The target is ribosome maturation factor RimP from Leptonema: MEFALLKDIARRALSADADLFDLHLKRVRNGYHIQIELDGLKDPSGSVSLDECERFSKAFIELLDQAIGQEGLPDDLDAENYSLEVSSAGAERELRIPAEFERFRGRPLKIRYRTDEDKIHVGHGIFDGVDGTKIRFLGFVPRAPKKGRVRAPEPFVLELDRIEKVNLYLDV

The starting design is a 67-residue minibinder: SNEIPSRVEEADVVVDGKDAYLIRLFDKDGRLFREYIFFDENPTWIKIIVIEYHNGHPHRRIIWSRR

Predicted structure:
Amino acid sequence: MEFALLKDIARRALSADADLFDLHLKRVRNGYHIQIELDGLKDPSGSVSLDECERFSKAFIELLDQAIGQEGLPDDLDAENYSLEVSSAGAERELRIPAEFERFRGRPLKIRYRTDEDKIHVGHGIFDGVDGTKIRFLGFVPRAPKKGRVRAPEPFVLELDRIEKVNLYLDV
Amino acid sequence: SNEIPSRVEEADVVVDGKDAYLIRLFDKDGRLFREYIFFDENPTWIKIIVIEYHNGHPHRRIIWSRR
Repeated sequence: MEFALLKDIARRALSADADLFDLHLKRVRNGYHIQIELDGLKDPSGSVSLDECERFSKAFIELLDQAIGQEGLPDDLDAENYSLEVSSAGAERELRIPAEFERFRGRPLKIRYRTDEDKIHVGHGIFDGVDGTKIRFLGFVPRAPKKGRVRAPEPFVLELDRIEKVNLYLDV
Repeated sequence: SNEIPSRVEEADVVVDGKDAYLIRLFDKDGRLFREYIFFDENPTWIKIIVIEYHNGHPHRRIIWSRR
């Protein structure tokens, strides 16, 4: 709840090529555990290299240690009682829709949506555009390794308010 | 995957000029699904790198740090 200073510190540790995907502060038995997920802005899958995770970790630790004792951090947080987990957003990260469709144009997606019968379906597609409230997708075959697949699947259209969740799809 | 490993490999290694300890976890099909790399050289914190694989492809990368 009082994440504003911690988020500000995380944003100050970012390189130009990364953004903050998520941040959690958890009370644990003998202190705190901080979890940070990074979004790689120039990677096609939003991935972040281990080198960047390490650089971010060191910068964040330095900045956090300098801020200990300020308002907006727990009173009992100190340099000796926290652990830090920095990770890349996974290869199958969730998209913030509709805002991130354009960013991941051309990437295989897994789309969870409701039918007109209010049933949950999962489709696979590639973002092709937006017409008002309608999202267009090109289809693709989820099992890309099969030799001899010759047909592109049919395009399809979903109403935005029917789409519940979209993830990058690692079709390997 | 998150399977219980069928085989575990361990080794003392050098990563970027630093001594480290490597643990690799393999599934029943002999596929690597997780690696741990432990560094004990940092004077201010301990570093552990975890790499998770999905069907042989890196899926997630995690750095743990504590003091």

The site centres on a RimP strand, Tyr82 to Ser88, which pairs with the binder's fifth strand through backbone hydrogen bonds. Beside it, a RimP helix offers hydrophobic Leu50 and Ile61 and acidic Glu54. All structures and binding effects here come from computation, not measurement.

## Round 1: S6A and I62V

What do S6A and I62V do, when binder Ser6 has no lasting target contact and Ile62 rests on RimP's Glu85 and Ser87? The pair scores far above the start and becomes the reference, the design on which further mutations are made.

The strand pairing slips by one residue. Binder Val62 takes over Ile63's backbone bond to target Val86 and faces Leu50, while binder Trp64 now lies against the helix. The smaller valine may favor this register, though it is not tested alone.

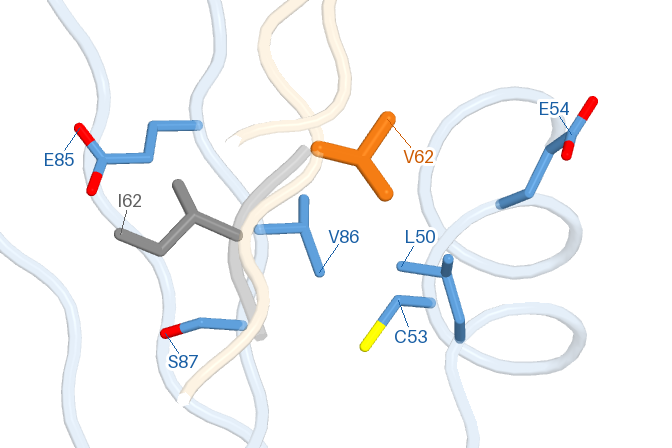
I62V near target Leu50, Glu85 and Val86, with the old side chain gray, the new one orange and target residues blue. Only one of the repeated predictions is pictured each time, with dashes for its possible hydrogen bonds; the text counts only contacts that most of the models share.

## Round 2: K47H

Binder Lys47 forms a salt bridge with target Glu54, so how does K47H fare? It is expected to be a much weaker binder. His47 only grazes target Lys58, and the pose shifts. Shorter and mostly uncharged, histidine probably cannot sustain the bridge.

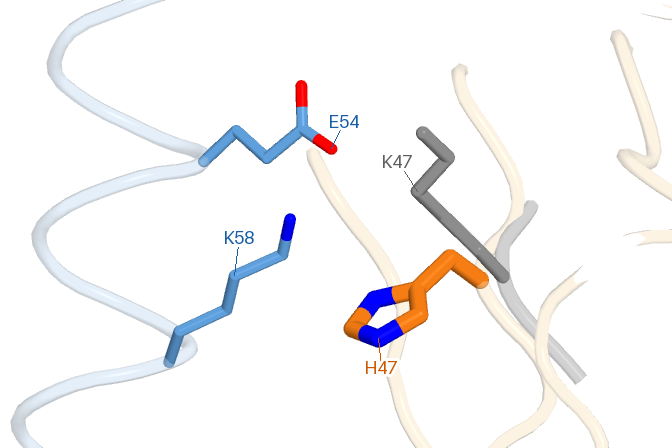
K47H beside target Glu54 and Lys58.

## Round 3: V62I, I63V and W64F

What follows from V62I, I63V and W64F? Binder Val62 touches target Leu50, Ile63 touches target Glu85, and Trp64 covers target Ser57, Lys58, Ile61 and Leu84, hydrogen-bonding to Ser57.

The trio scores below the reference. The binder docks differently, with Ile62 on target Ile61 and Phe64 over by target Leu50. Losing tryptophan's broad, hydrogen-bonding ring may contribute.

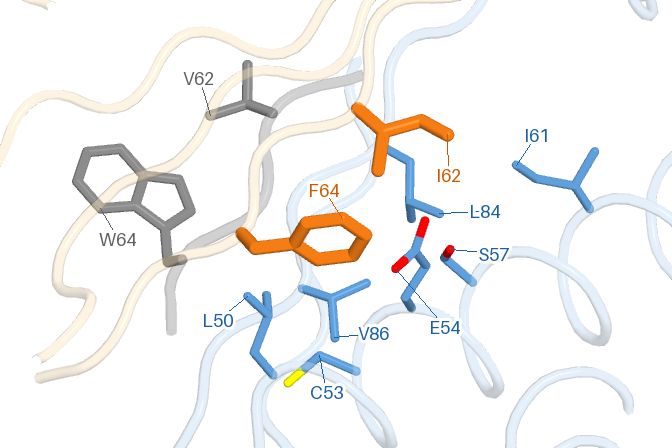
W64F and V62I near target Leu50, Ser57 and Ile61, with the old binder laid onto the new pose.

## Round 4: V14K and V62I

What if V14K, at a position without stable target contact, accompanies V62I, at the valine facing target Leu50? Together they are predicted to impair binding greatly. Binder Ile62 returns to target Glu85 and Ser87, and binder Ile63 reclaims the bond to target Val86. The old register reappears with Ala6 still present, suggesting that position 62 drives the slip.

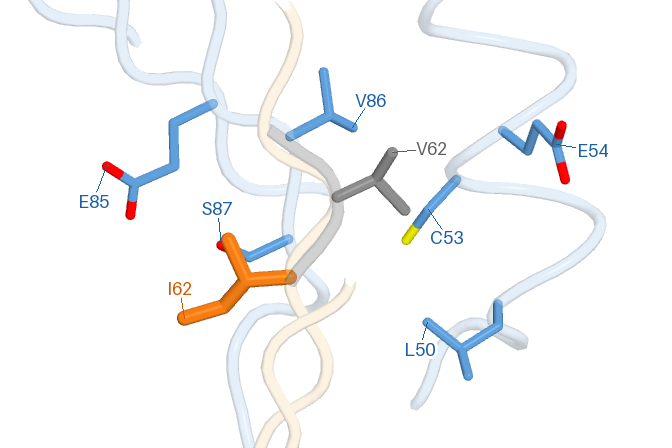
V62I among target Leu50, Glu85, Val86 and Ser87.

## Round 5: N55H

How does N55H affect a binder loop whose asparagine leans on target Val172? The variant is expected to be a weaker binder. His55 finds no lasting partner and the binder adopts another pose, so the compact amide may fit better here.

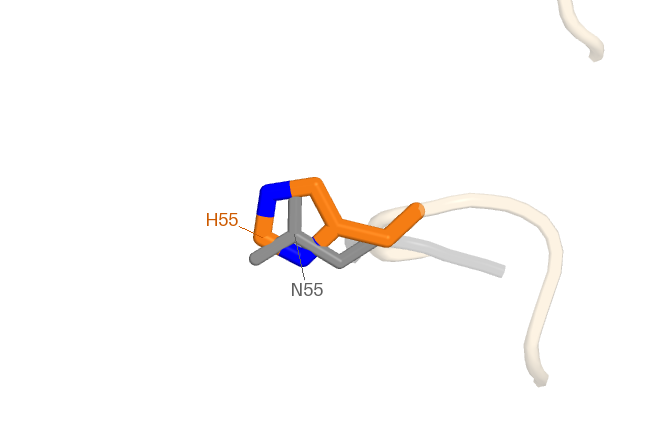
N55H, with the old binder laid onto the new pose.

## Round 6: I49L, R61W and R66L

What about I49L, R61W and R66L? Binder Ile49 touches target Leu50, Arg61 forms a salt bridge with target Glu85, and Arg66 meets target Glu80 and the backbone of Ala79.

The result scores about level with the reference, which stays. In a shifted pose, Leu49 keeps its contact, Trp61 reaches target Ser49, Leu50 and Cys53, and Leu66 merely brushes target Ser83. New packing may offset lost polar contacts.

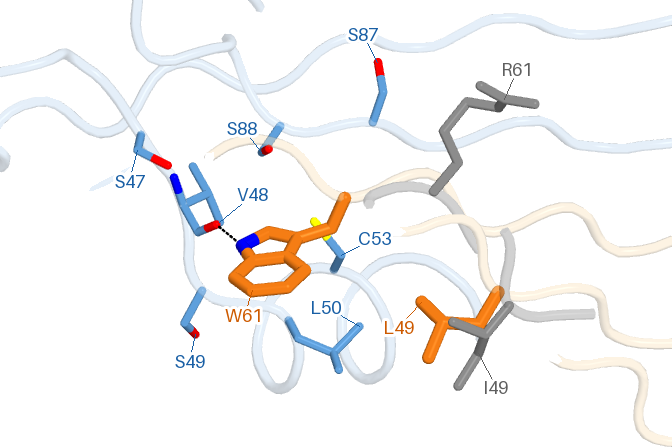
R61W and I49L near target Ser49, Leu50, Cys53 and Ser88.

## Round 7: H59F and S65L

Binder His59 hydrogen-bonds to the backbone of target Ser88, and Ser65 skims target Ser83, so what do H59F and S65L bring? They score far below the reference. No reliable pose emerges, leaving no contacts to interpret. One possible cause is that phenylalanine's side chain cannot make histidine's hydrogen bond.

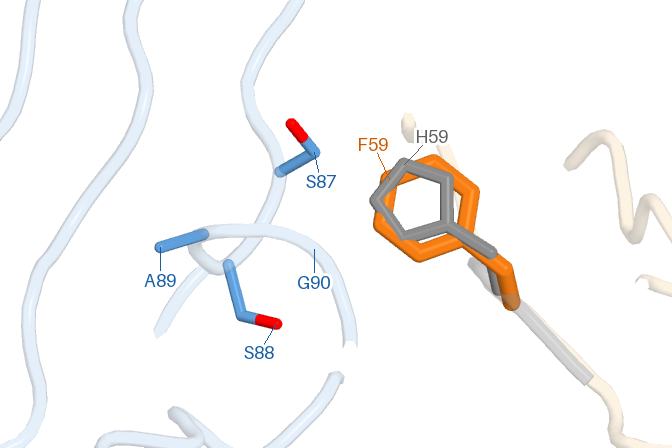
H59F near target Ser87 to Gly90, with the variant laid onto the earlier design's pose.

## Round 8: R66K

What does R66K change, given that binder Arg66 hydrogen-bonds to target Ala79's backbone and lies against Glu80? It is predicted to impair binding. Lys66 holds no steady contact, and the shifted binder loses its contact with target Val172. Charge alone seems unable to replace arginine's reach and hydrogen-bonding geometry.

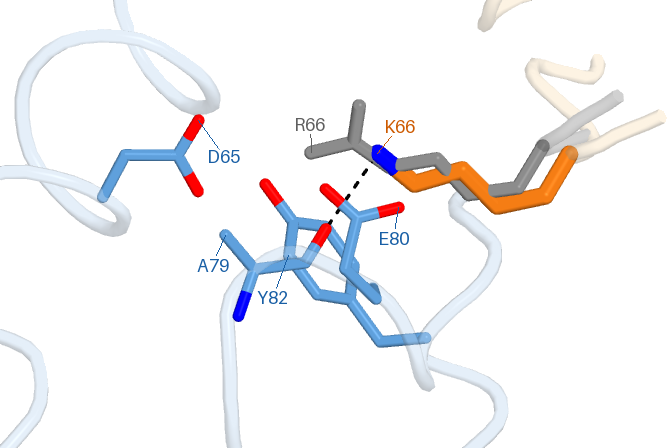
R66K near target Ala79, Glu80 and Tyr82.

## Round 9: V62T, I63V and R66P

How do V62T, I63V and R66P fare at positions touching RimP's Leu50, Glu85 and Glu80, respectively? The combination scores below the reference. Binder Thr62 and Pro66 lose contact, and the backbone bond to target Val86 passes to binder Val63. Polar threonine may suit the hydrophobic patch poorly, and proline may distort the strand's end.

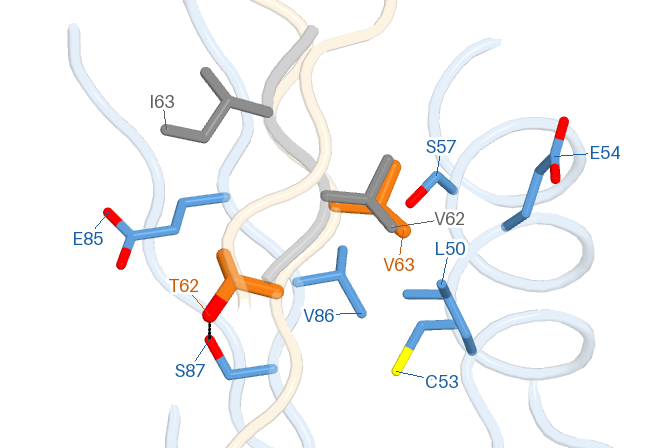
V62T and I63V near target Leu50, Glu85 and Val86.

## Round 10: I49G, H57K and R66M

What comes of I49G, H57K and R66M? Binder Ile49 sits on target Leu50, His57 on target Ala91 and Leu170, and Arg66 on target Ala79 and Glu80.

This design is expected to be a far weaker binder. It docks differently, with Gly49 and Lys57 disengaged and Met66 against target Ser49 and Leu50. Removing widely spaced supports together probably unseats the pose.

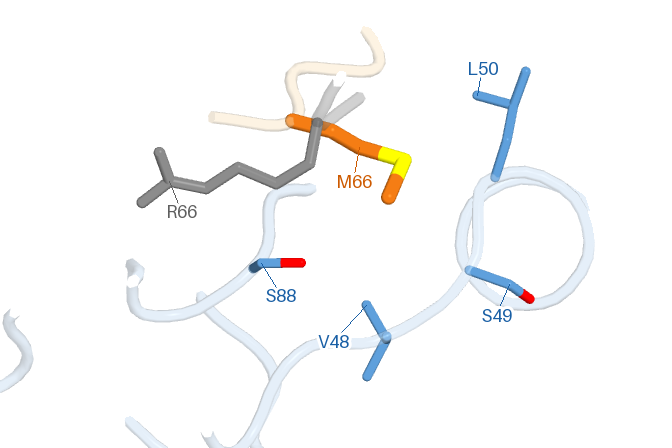
R66M near target Ser49 and Leu50, with the old binder laid onto the new pose.

## Round 11: K47M, R60E and V62Y

With binder Lys47 paired to target Glu54, and Arg60 and Val62 against target Leu50, what do K47M, R60E and V62Y do? They are predicted to impair binding severely. Without a dependable pose, the reason is conjecture: methionine cannot form the salt bridge, glutamate adds negative charge near an acidic surface, and tyrosine may crowd the helix.

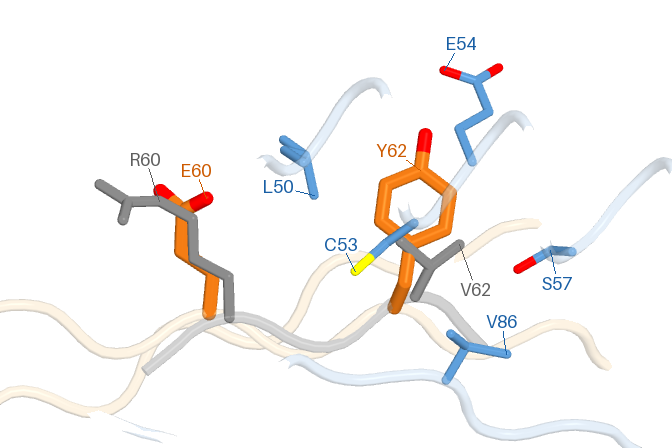
V62Y and R60E near target Leu50, Cys53 and Glu54.

## Round 12: R60Y

What happens when R60Y replaces the binder arginine lying on target Leu50? It scores above the reference and is carried forward. Tyr60 covers target Ser49 and Leu50 and makes a backbone bond to target Ser88, while binder Val62 trades target Leu50 for Cys53. An aromatic ring plausibly suits leucine better than a charged side chain does.

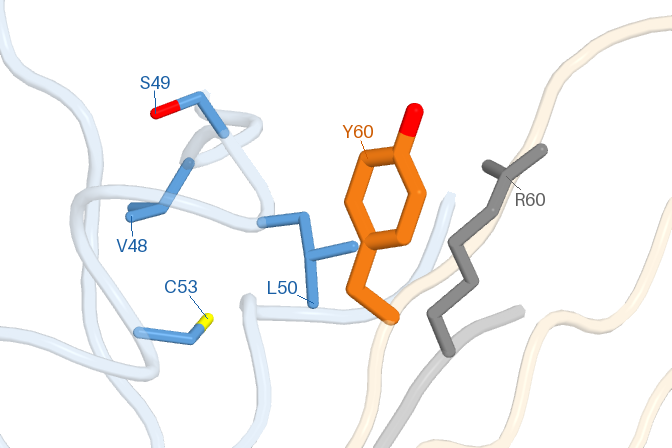
R60Y beside target Val48, Ser49, Leu50 and Cys53.

## Round 13: H54Y

Binder His54 only just reaches target Leu170, so what difference does H54Y make? Predicted binding is essentially unchanged, and the reference stays. Tyr54 settles against that leucine, but binder Tyr60 loses its backbone bond to target Ser88, perhaps cancelling the gain.

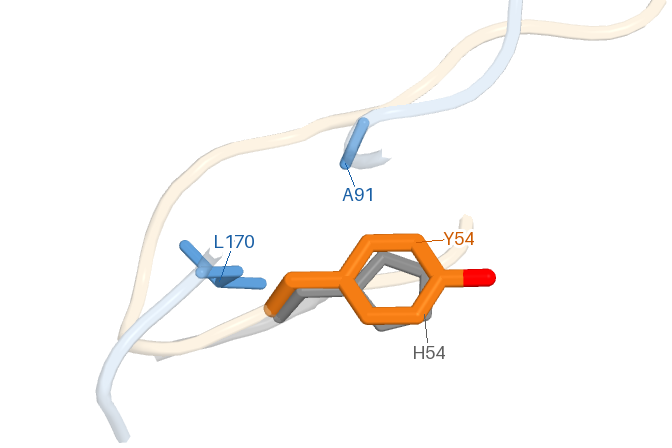
H54Y beside target Ala91 and Leu170.

## Round 14: V62M

How does V62M fare where the binder's valine meets target Cys53 and Glu54? It scores about the same as the reference and is not kept. Met62 adds target Leu50 and retains the bond to Val86, though hydrogen bonds to target Ser88 and Tyr82 disappear. Flexible methionine fits, so isoleucine's apparent problem may be shape more than size.

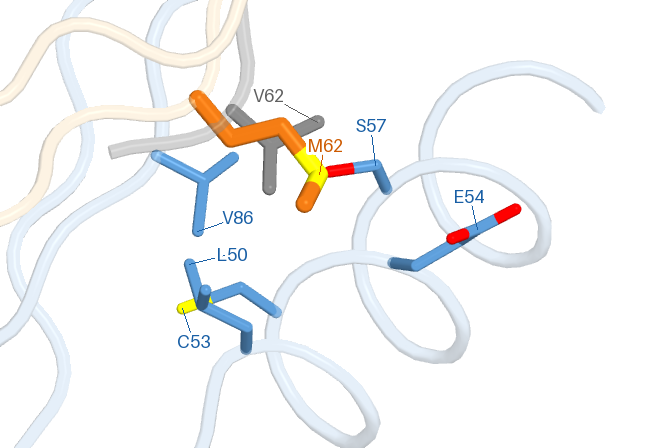
V62M among target Leu50, Cys53, Glu54 and Val86.

## Round 15: I49K, V62H and W64H

What is the effect of I49K, V62H and W64H? All three binder positions face RimP's helix, the first at Leu50, the second at Cys53 and Glu54, and the third at Ser57, Lys58 and Ile61.

The variant is expected to be a much weaker binder. Lys49 gains a salt bridge with target Glu54 and His62 keeps valine's contacts, but His64 loses target Ser57 and Lys58. Reduced packing and the burial of polar groups probably outweigh the new bridge.

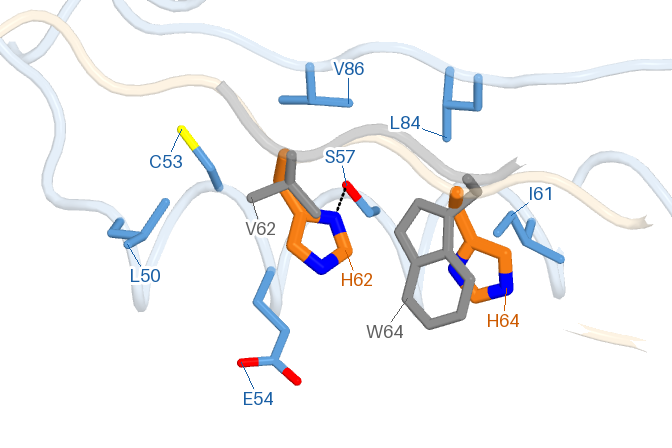
V62H and W64H near target Cys53, Glu54, Ser57 and Ile61.

## Round 16: E3R, H54Y and S65L

What do E3R, H54Y and S65L do together? Binder Glu3 has no persistent target contact, while His54 and Ser65 lightly touch RimP's Leu170 and Ser83, respectively.

They are predicted to improve binding, and this becomes the reference. Tyr54 rests on target Ala91 and Leu170, Arg3 stays unengaged, and Leu65 still only grazes target Ser83. Since H54Y alone is neutral, the contacts do not explain the gain. Leu65's presence here does make H59F the likelier culprit in round 7.

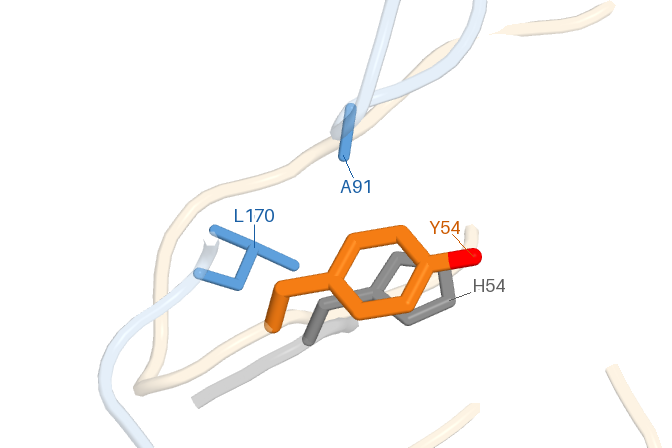
H54Y with target Ala91 and Leu170.

## What RimP wants from a binder

The best design carries E3R, S6A, H54Y, R60Y, I62V and S65L, scores far above the start and has a confidently predicted interface: SNRIPARVEEADVVVDGKDAYLIRLFDKDGRLFREYIFFDENPTWIKIIVIEYYNGHPHYRVIWLRR

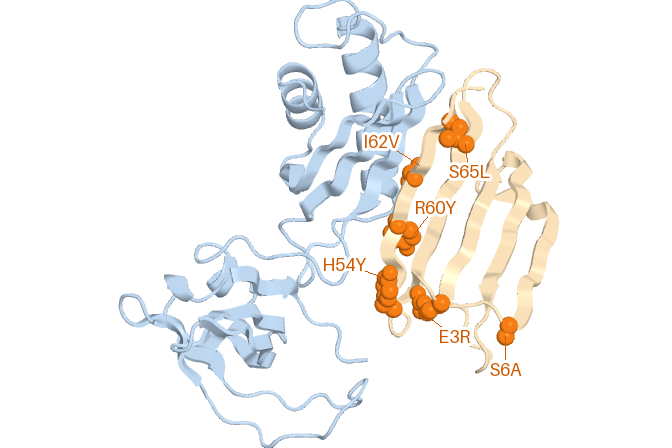
The whole final complex, with the target pale blue, the binder pale orange and side chains that differ from the start as orange spheres.

The predictions favor a binder strand whose positions 62 and 64 pair with the backbone of RimP's Val86 and Leu84. Toward the target's helix, they favor an aromatic Tyr60, valine or methionine at 62 and a broad Trp64, backed by hydrophobic Trp45 and Ile49.

Around that core, they favor keeping binder Lys47 and Arg61 for salt bridges with target Glu54 and Glu85, binder His59 and Arg66 for hydrogen bonds to the target's backbone, and binder Asn55 against target Val172.

Single mutations argue against histidine at binder positions 47 or 55 and lysine at 66. With less certainty, because they come in combinations, the predictions also disfavor isoleucine, tyrosine or polar residues at 62, smaller rings at 64, phenylalanine at 59, glutamate at 60, and glycine or lysine at 49.